# Shaping a minibinder against a COQ10 START domain

The binder covers a largely hydrophobic patch on its target, formed by a loop, the helix that follows it and a neighbouring strand. That target is the coenzyme Q-binding protein COQ10 START domain-containing protein from Armatimonadota, and the binder is a helical miniprotein of 89 residues.

Target sequence: MPRIEISLDVEAPADVVYDVARKVEDFPTFMEDLQSLTVLERSDDGNRTVTEWVGIIREFKMTVKWTQEDIWNPDARRDDFRMLQGDMDSMSGWWQFVETPTGSRFDSLLDYEYNVPLIGPMIKALIKKKMAANLEAQMRAIKSRAEEIAARA

Starting binder: SNDDSNSPEGQEENLKRVREALIALITAVRAGASQAEVEDAFFAVVAALHKADPKRAIRVVRKTLIDDLGLSPDAAEIIAKFFSMFTRN

The predicted pose of the binder on its target:
Amino acid sequence: MPRIEISLDVEAPADVVYDVARKVEDFPTFMEDLQSLTVLERSDDGNRTVTEWVGIIREFKMTVKWTQEDIWNPDARRDDFRMLQGDMDSMSGWWQFVETPTGSRFDSLLDYEYNVPLIGPMIKALIKKKMAANLEAQMRAIKSRAEEIAARA
Amino acid sequence: SNDDSNSPEGQEENLKRVREALIALITAVRAGASQAEVEDAFFAVVAALHKADPKRAIRVVRKTLIDDLGLSPDAAEIIAKFFSMFTRN
Repeated sequence: MPRIEISLDVEAPADVVYDVARKVEDFPTFMEDLQSLTVLERSDDGNRTVTEWVGIIREFKMTVKWTQEDIWNPDARRDDFRMLQGDMDSMSGWWQFVETPTGSRFDSLLDYEYNVPLIGPMIKALIKKKMAANLEAQMRAIKSRAEEIAARA
Repeated sequence: SNDDSNSPEGQEENLKRVREALIALITAVRAGASQAEVEDAFFAVVAALHKADPKRAIRVVRKTLIDDLGLSPDAAEIIAKFFSMFTRN
């Protein structure tokens, strides 16, 4: 099962980065490759959400669409997520925001499985490279937004 | 590059290119071609799909996989669904 791990140093407190990441309905306003994000369900405390994502892969001029469950833990500054519906066989992972002496660290893990008969093994590396680039772009957008907010404070 | 893709002749040519690119890809995979060759063939399929009418292109993909390449209907359906993500929007 392919696994992607990315970590970014962020010049903002972990609470600021976590709060940016948690306002998922704002993502389309600052993530260029996200066409829309719709909140389908939200628990009373807001710690469980179900969302529909419509993303753009500009390299291929295509859109991708999936639904995702997120479980937010404010005390741990952590988000555990999984795909509920989409074209992959499975997708799950987590985001975690850790205090550091210079601000914070945005840690991520993404596990996925996408089996395509015959051609899948030969394009696996290409798929992984694109998945990693998309995850990193999302993380960098959150980082930049959080650093903007921290700089104004 | 040319705008005749909206004509009946242009649409037929685009679908022919989808079929030819797909046959080339599957043939390369079956022959044990290099990773780079398979990736090049894969991108040729993607480029052809982007130019063609989405619904007709995916019907061509499914038919080509079954009729020309001998895949089972179940495998062809999974591959066609994967390729539907690369049709124009």

All structures and binding effects here come from a computer model, and none has been measured.

At the start, binder helices 1 and 4 meet the target stretch from Tyr114 to Ile119, while helix 2 lies against target Met122, Ile123 and Leu126. Helices 2 and 4 also reach target residues Phe60 through Met62. Each mutant carries one or more replacements in the binder. It is built from, and compared with, the best design so far, called the incumbent.

## The end of helix 4 and the face of helix 1

Can you order Phe86 to Ile without worrying about losing binding?

Result: Yes, binding is predicted to hold steady. In helix 4, Phe86 rests against target Met62, and Ile does the same, suggesting that this contact does not need an aromatic ring. Elsewhere, binder His50 and Arg88 gain hydrogen bonds to the backbone of target Phe60 and Thr63, respectively, while binder Lys81 loses its salt bridge to target Asp87. The starting design remains the incumbent.

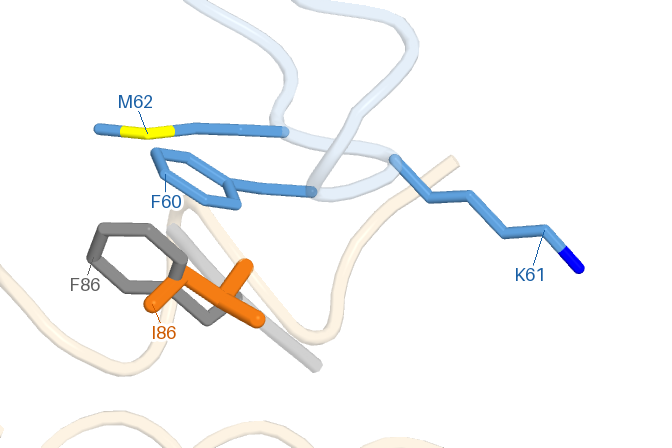
Phe86 to Ile, with the old side chain in gray, the new one in orange, and target Phe60, Lys61 and Met62 in blue. The close-ups each come from a single predicted structure, whose polar contacts are dashed; only those that persist from model to model count as bonds in the text.

What is your verdict on Val29 to Met: a help, a hindrance, or neither?

Result: A predicted hindrance. Val29, in helix 1, touches target Leu118, whereas the longer Met reaches target Ile119 and Met122. Helix 2 picks up some packing, but binder Leu25 loses target Ile119 and the Lys81 salt bridge disappears. Met may be crowding its neighbour out of place, and it is not kept.

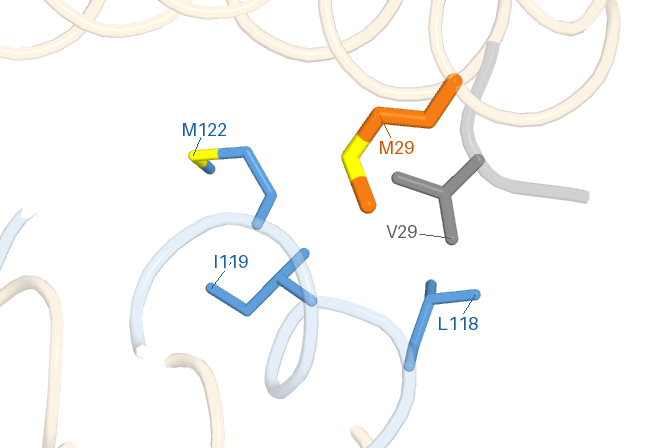
Val29 to Met beside target Leu118, Ile119 and Met122.

Is the mutant combining Val29 to Met with Met85 to Phe a stronger binder?

Result: No, it is predicted to be weaker than the incumbent. Met29 shifts partners as before, and binder Leu25 again loses target Ile119. In helix 4, Met85 lies against target Met62 and Tyr114; Phe keeps Met62 but trades the tyrosine for Asp87, a less natural partner for a nonpolar ring. Phe85 does not rescue Met29, though its effect alone is unknown.

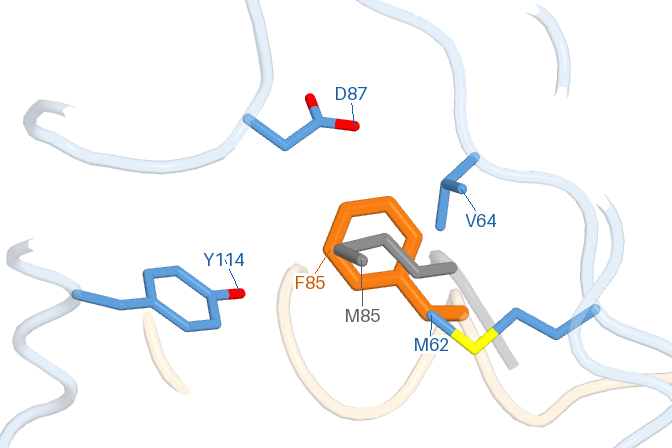
Met85 to Phe among target Met62, Val64, Asp87 and Tyr114.

## Around the target's Pro117, Leu118 and Met122

Would you expect Gln35 to Arg together with Ile79 to Ala to destabilise the complex?

Result: Yes, the complex is predicted to be greatly destabilised. In the incumbent, Gln35 of helix 2 touches target Met122 and hydrogen-bonds to its backbone, and Ile79 of helix 4 leans on target Pro117. The mutant cannot be placed reliably on the target, so its contacts are unknown. Arg may fit the hydrogen-bonding site poorly, Ala may leave a gap, or both.

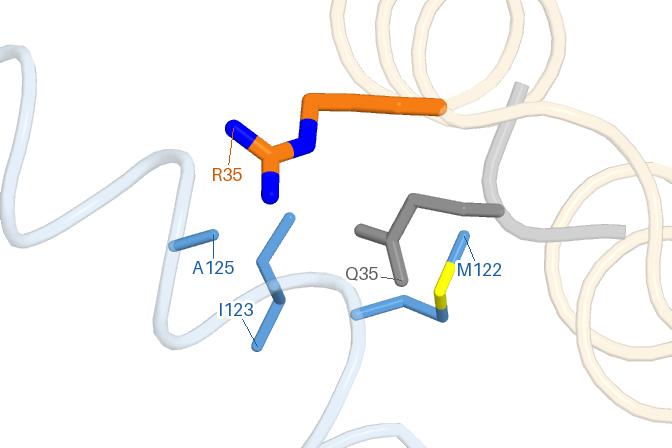
Gln35 to Arg, shown with target Met122, Ile123 and Ala125.

If we introduce Val38 to Tyr and Lys81 to Asn, should the binder improve?

Result: No, expect a decline. At position 38 in helix 2, Tyr touches target Met122 just as Val does. In helix 4, the short, neutral Asn gives up the salt bridge from Lys81 to target Asp87 and finds no lasting partner. That loss may contribute, but the bridge also vanishes in the Phe86 to Ile mutant at no net cost, so the bulk of Tyr is a suspect too.

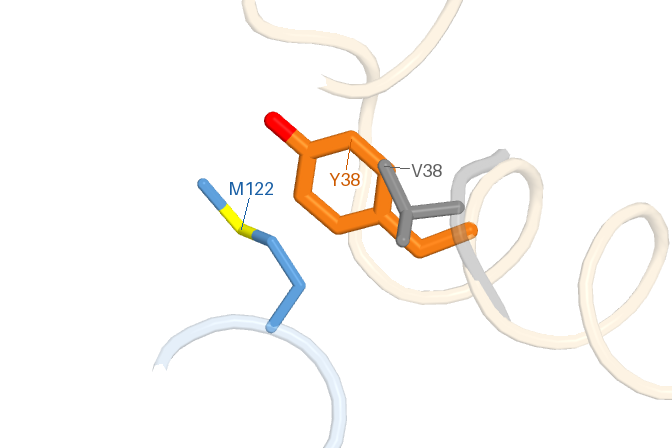
Val38 to Tyr next to target Met122.

Consider Val29 to Asp. Does it raise, lower, or preserve binding?

Result: It lowers predicted binding sharply. Val29 offers a nonpolar surface to target Leu118, and with Asp there the model finds no dependable arrangement of the complex. A likely reason is the cost of stripping water from a charged group beside a leucine. Val thus outperforms both a longer side chain and a charged one.

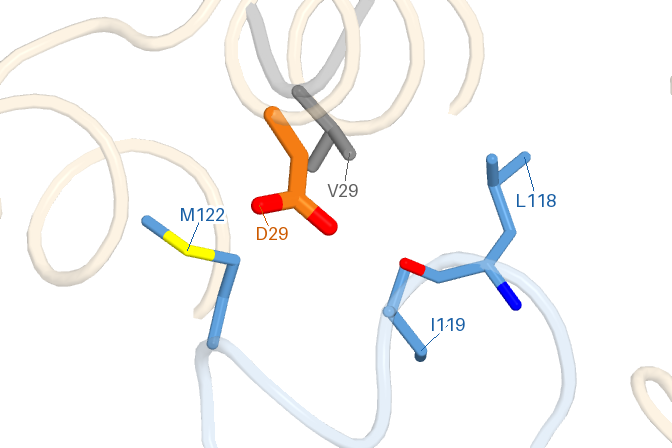
Val29 to Asp, with the mutant laid onto the earlier design's pose near target Leu118, Ile119 and Met122.

Could you order Ile79 to Lys plus Phe82 to Ile with no fear of losing binding?

Result: No, binding is expected to drop steeply. Both positions lie in helix 4, where Ile79 meets target Pro117 and Phe82 nestles among target Tyr114, Val116, Ile119 and Ile123. No trustworthy structure of the mutant complex emerges. Adding a charge while removing the ring plausibly disrupts this hydrophobic cluster, but the blame cannot be divided.

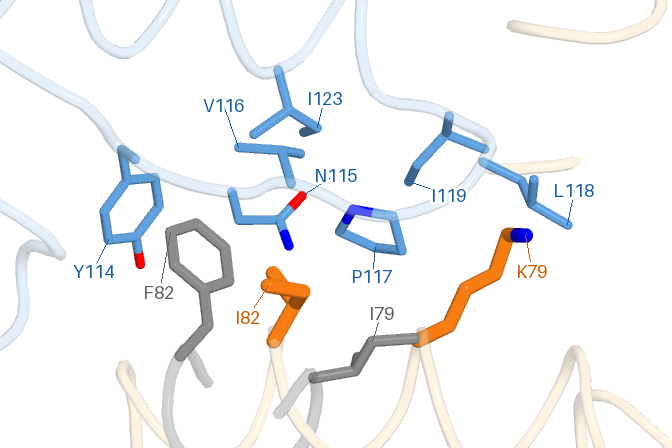
Phe82 to Ile and Ile79 to Lys, with target residues Tyr114 through Ile119 and Ile123.

How would you judge Val38 to Lys with Leu71 to Val: a help, a hindrance, or neither?

Result: A help, the model predicts. Lys38 keeps the contact with target Met122, and Val71, in a binder loop, keeps the one with target Leu118. The gains appear elsewhere: binder Glu39 now touches target Leu126, binder Phe42 reaches target Met122, and binder Ile79 reaches target Leu118.

Lysine can lay its carbon chain against a methionine while leaving its charge in water, and the smaller Val may let the surfaces settle closer. Neither is tested alone, so the credit belongs to the pair. This mutant becomes the incumbent, and both replacements carry forward.

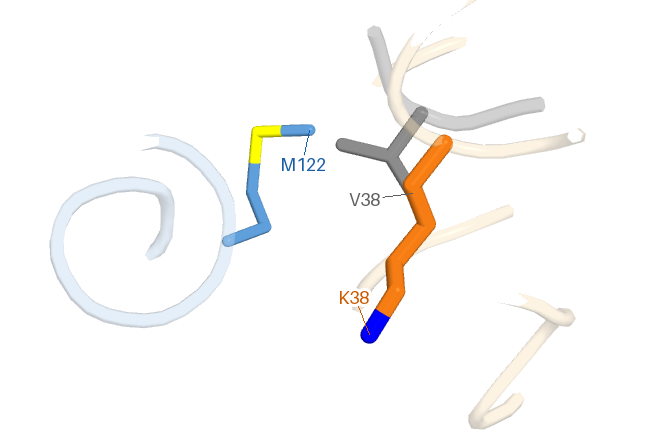
Val38 to Lys alongside target Met122.

## Helix 2 and its neighbours

Does Phe42 to Ala combined with Phe86 to Ile make a stronger binder?

Result: No, it is predicted to be far weaker. Phe42, in helix 2, spans target Met122, Ile123 and Leu126, while Ala only grazes the first two. Position 86 moves from target Phe60 and Met62 to Lys130, and binder Glu39, His50 and Met85 all lose contacts, which suggests a shifted binder. Since Ile86 is tolerated in the starting design, losing the Phe42 ring is the likelier cause, although the two may interact.

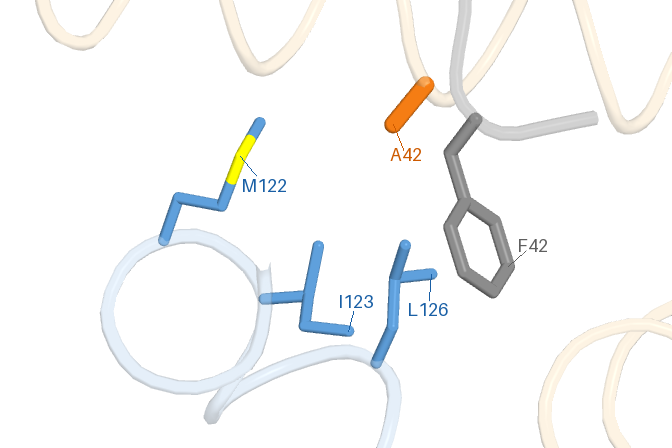
Phe42 to Ala facing target Met122, Ile123 and Leu126.

Would you expect Gln35 to Lys to make the complex less stable?

Result: Yes, the modelled complex is destabilised. Gln35 hydrogen-bonds to the backbone of target Met122, whereas Lys makes no persistent contact with the target. Binder Met85 also loses target Met62. Although Lys can donate hydrogen bonds, the length and geometry of the Gln amide seem to suit this site better.

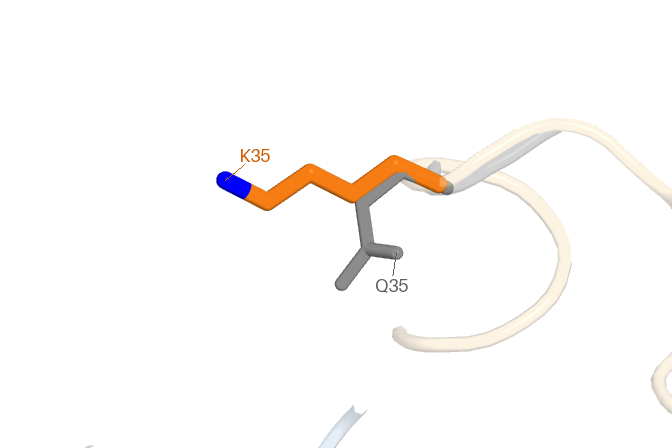
Gln35 to Lys, with the old binder laid onto the new pose and no target residue close enough to draw.

With Leu25 to Ile and Lys38 to Ile, should we expect an improvement?

Result: No, a decline is expected. In helix 1, Leu25 touches target Ile119, but its isomer Ile, which branches closer to the backbone, fails to hold that contact. Ile38 still meets target Met122. Binder Val29 gains that methionine too, while binder Phe42 loses it and Val71 parts from target Leu118. Shape appears to matter as well as hydrophobicity, though either replacement could be responsible.

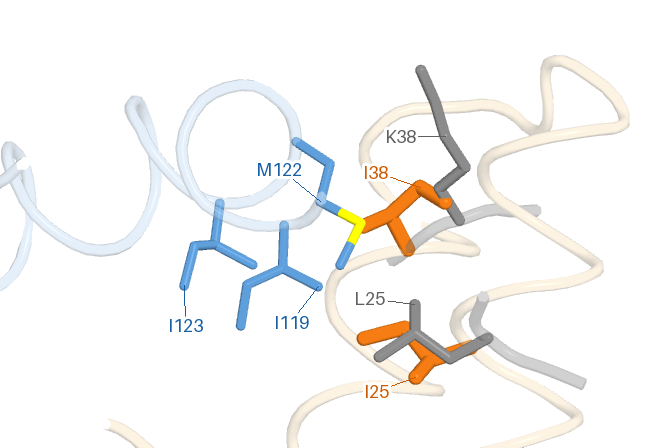
Lys38 to Ile and Leu25 to Ile, with target Ile119, Met122 and Ile123.

Consider Glu39 to Phe with Phe86 to Trp. Is binding raised, lowered, or preserved?

Result: Predicted binding is preserved. In helix 2, Glu39 touches target Leu126, and Phe turns to target Met122 instead. Trp86 covers target Phe60 and Met62, as Phe86 does in the incumbent. Binder Leu25 gains target Met122 while binder Val46 loses target Phe60. The larger rings seem to redistribute packing with no net benefit, and the incumbent stays.

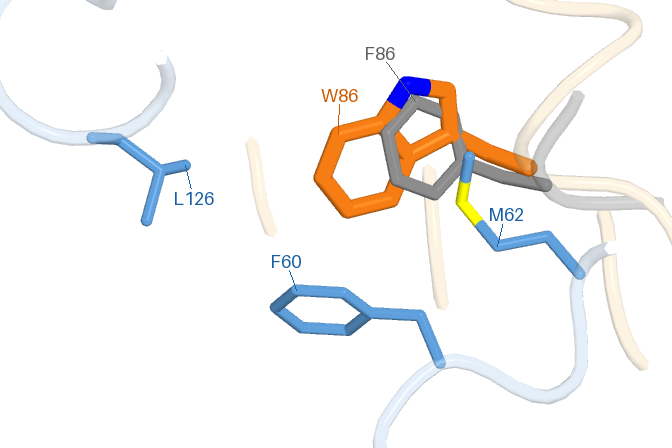
Phe86 to Trp near target Phe60, Met62 and Leu126.

## Helix 4 and the region of the target's strand

Can you order Ile78 to Lys and count on keeping binding?

Result: Yes, binding is predicted to improve. Ile78, in helix 4, rests on target Pro117, and Lys maintains that contact. Farther along the binder, Met85 gains a backbone-to-backbone hydrogen bond with target Thr63, and Arg88 both touches that threonine and bonds to its backbone. Binder Glu39 and Val46 let go of target Leu126 and Phe60, respectively.

The gain may come from better seating of the binder's tail along the strand, though the contacts do not show how Lys78 brings this about. The mutant becomes the incumbent, with Lys78 joining Lys38 and Val71.

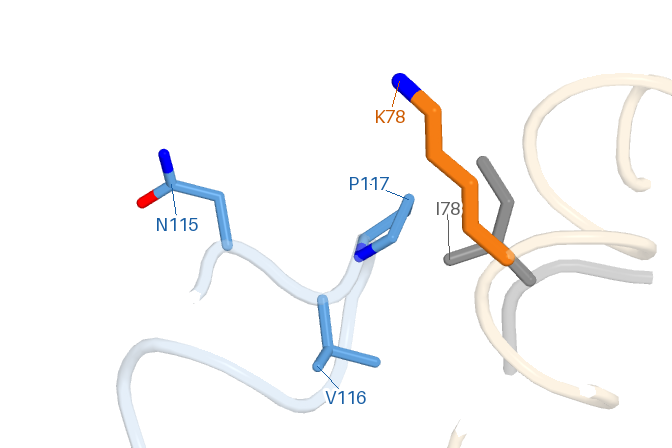
Ile78 to Lys beside target Asn115, Val116 and Pro117.

Is Val46 to Arg a help, a hindrance, or neither?

Result: A hindrance to computed binding. Val46, in helix 2, has no stable target partner in this incumbent, while Arg reaches out to hydrogen-bond with the backbone of target Phe60. The contacts do not explain the decline. Perhaps confining and partly dehydrating a long, charged side chain costs more than the bond returns.

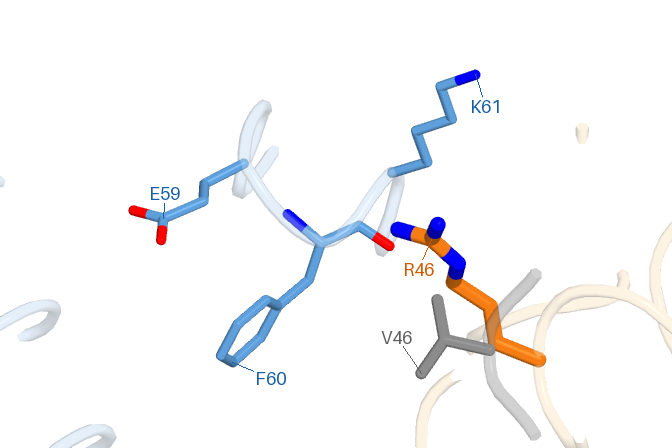
Val46 to Arg near target Glu59, Phe60 and Lys61.

Is the mutant with Phe43 to Leu and Arg88 to Asn a stronger binder?

Result: No, it is modelled as a much weaker one. Phe43, in helix 2, bridges target Phe60 and Leu126, and Leu holds neither. Arg88, in the binder's tail, bonds to the backbone of target Thr63, touches Thr63 and the like-charged Lys65, and forms a salt bridge with target Asp87. Asn merely brushes target Phe60 and Lys61. Binder Lys81 pairs with Asp87 instead, apparently too little to offset losses at both sites.

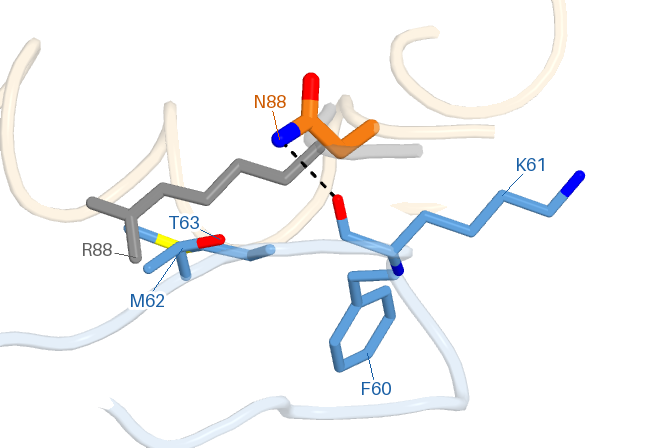
Arg88 to Asn, with the old binder laid onto the new pose and target residues Phe60 through Thr63 drawn.

Would you expect Arg88 to His to destabilise the complex?

Result: Yes, predicted stability falls. His still touches target Thr63, but lacks the hydrogen bond to its backbone and the salt bridge to target Asp87. The backbone bond between binder Met85 and target Thr63 goes as well. The reach and charge of Arg probably help fasten the tail to the strand, which would also fit the outcome with Asn. The incumbent is unchanged.

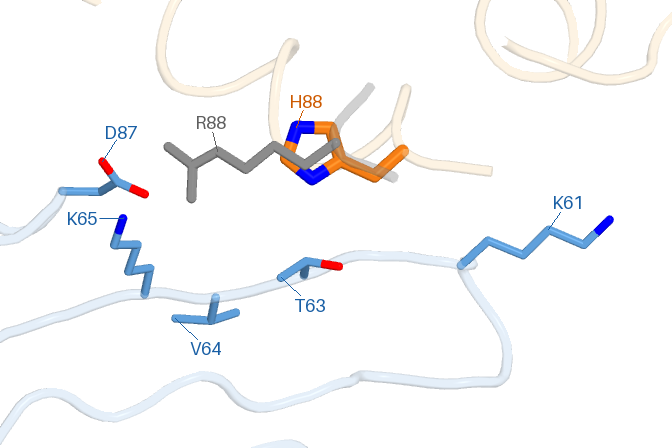
Arg88 to His with target Lys61, Thr63, Val64, Lys65 and Asp87.

## The whole interface

The best design overall carries Val38 to Lys, Leu71 to Val and Ile78 to Lys. It is predicted to bind far better than the start, and its interface is modelled with confidence.

Final binder: SNDDSNSPEGQEENLKRVREALIALITAVRAGASQAEKEDAFFAVVAALHKADPKRAIRVVRKTLIDDLGVSPDAAEKIAKFFSMFTRN

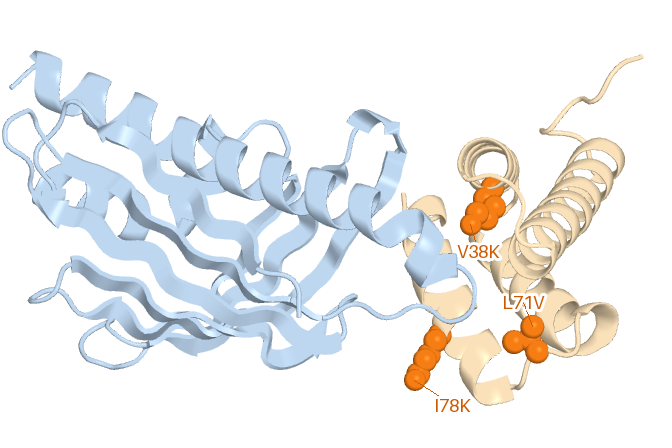
The final complex, with the target in pale blue, the binder in pale orange and the side chains that differ from the start as orange spheres.

The predictions favor a hydrophobic centre built on aromatic rings: binder Phe42 against target Met122 and Ile123, Phe43 against target Phe60 and Leu126, and Phe82 among target Tyr114, Val116, Ile119 and Ile123. Binder Leu25 and Ile79 add aliphatic packing, although the evidence for all five positions comes from paired replacements. Position 29 does best with the small, nonpolar Val, while position 86 tolerates several hydrophobic shapes.

Around that centre, they favor polar side chains with the reach to bond to the target's backbone: binder Gln35 to target Met122, and binder Arg88 to target Thr63, with a salt bridge to target Asp87. Lysines suit binder positions 38 and 78, where they still pack against the target, with Val at 71 accompanying Lys38.

They argue against shrinking the central rings, putting a charge or extra length at position 29, swapping Gln35 for a basic residue, placing Arg at 46, or shortening Arg88.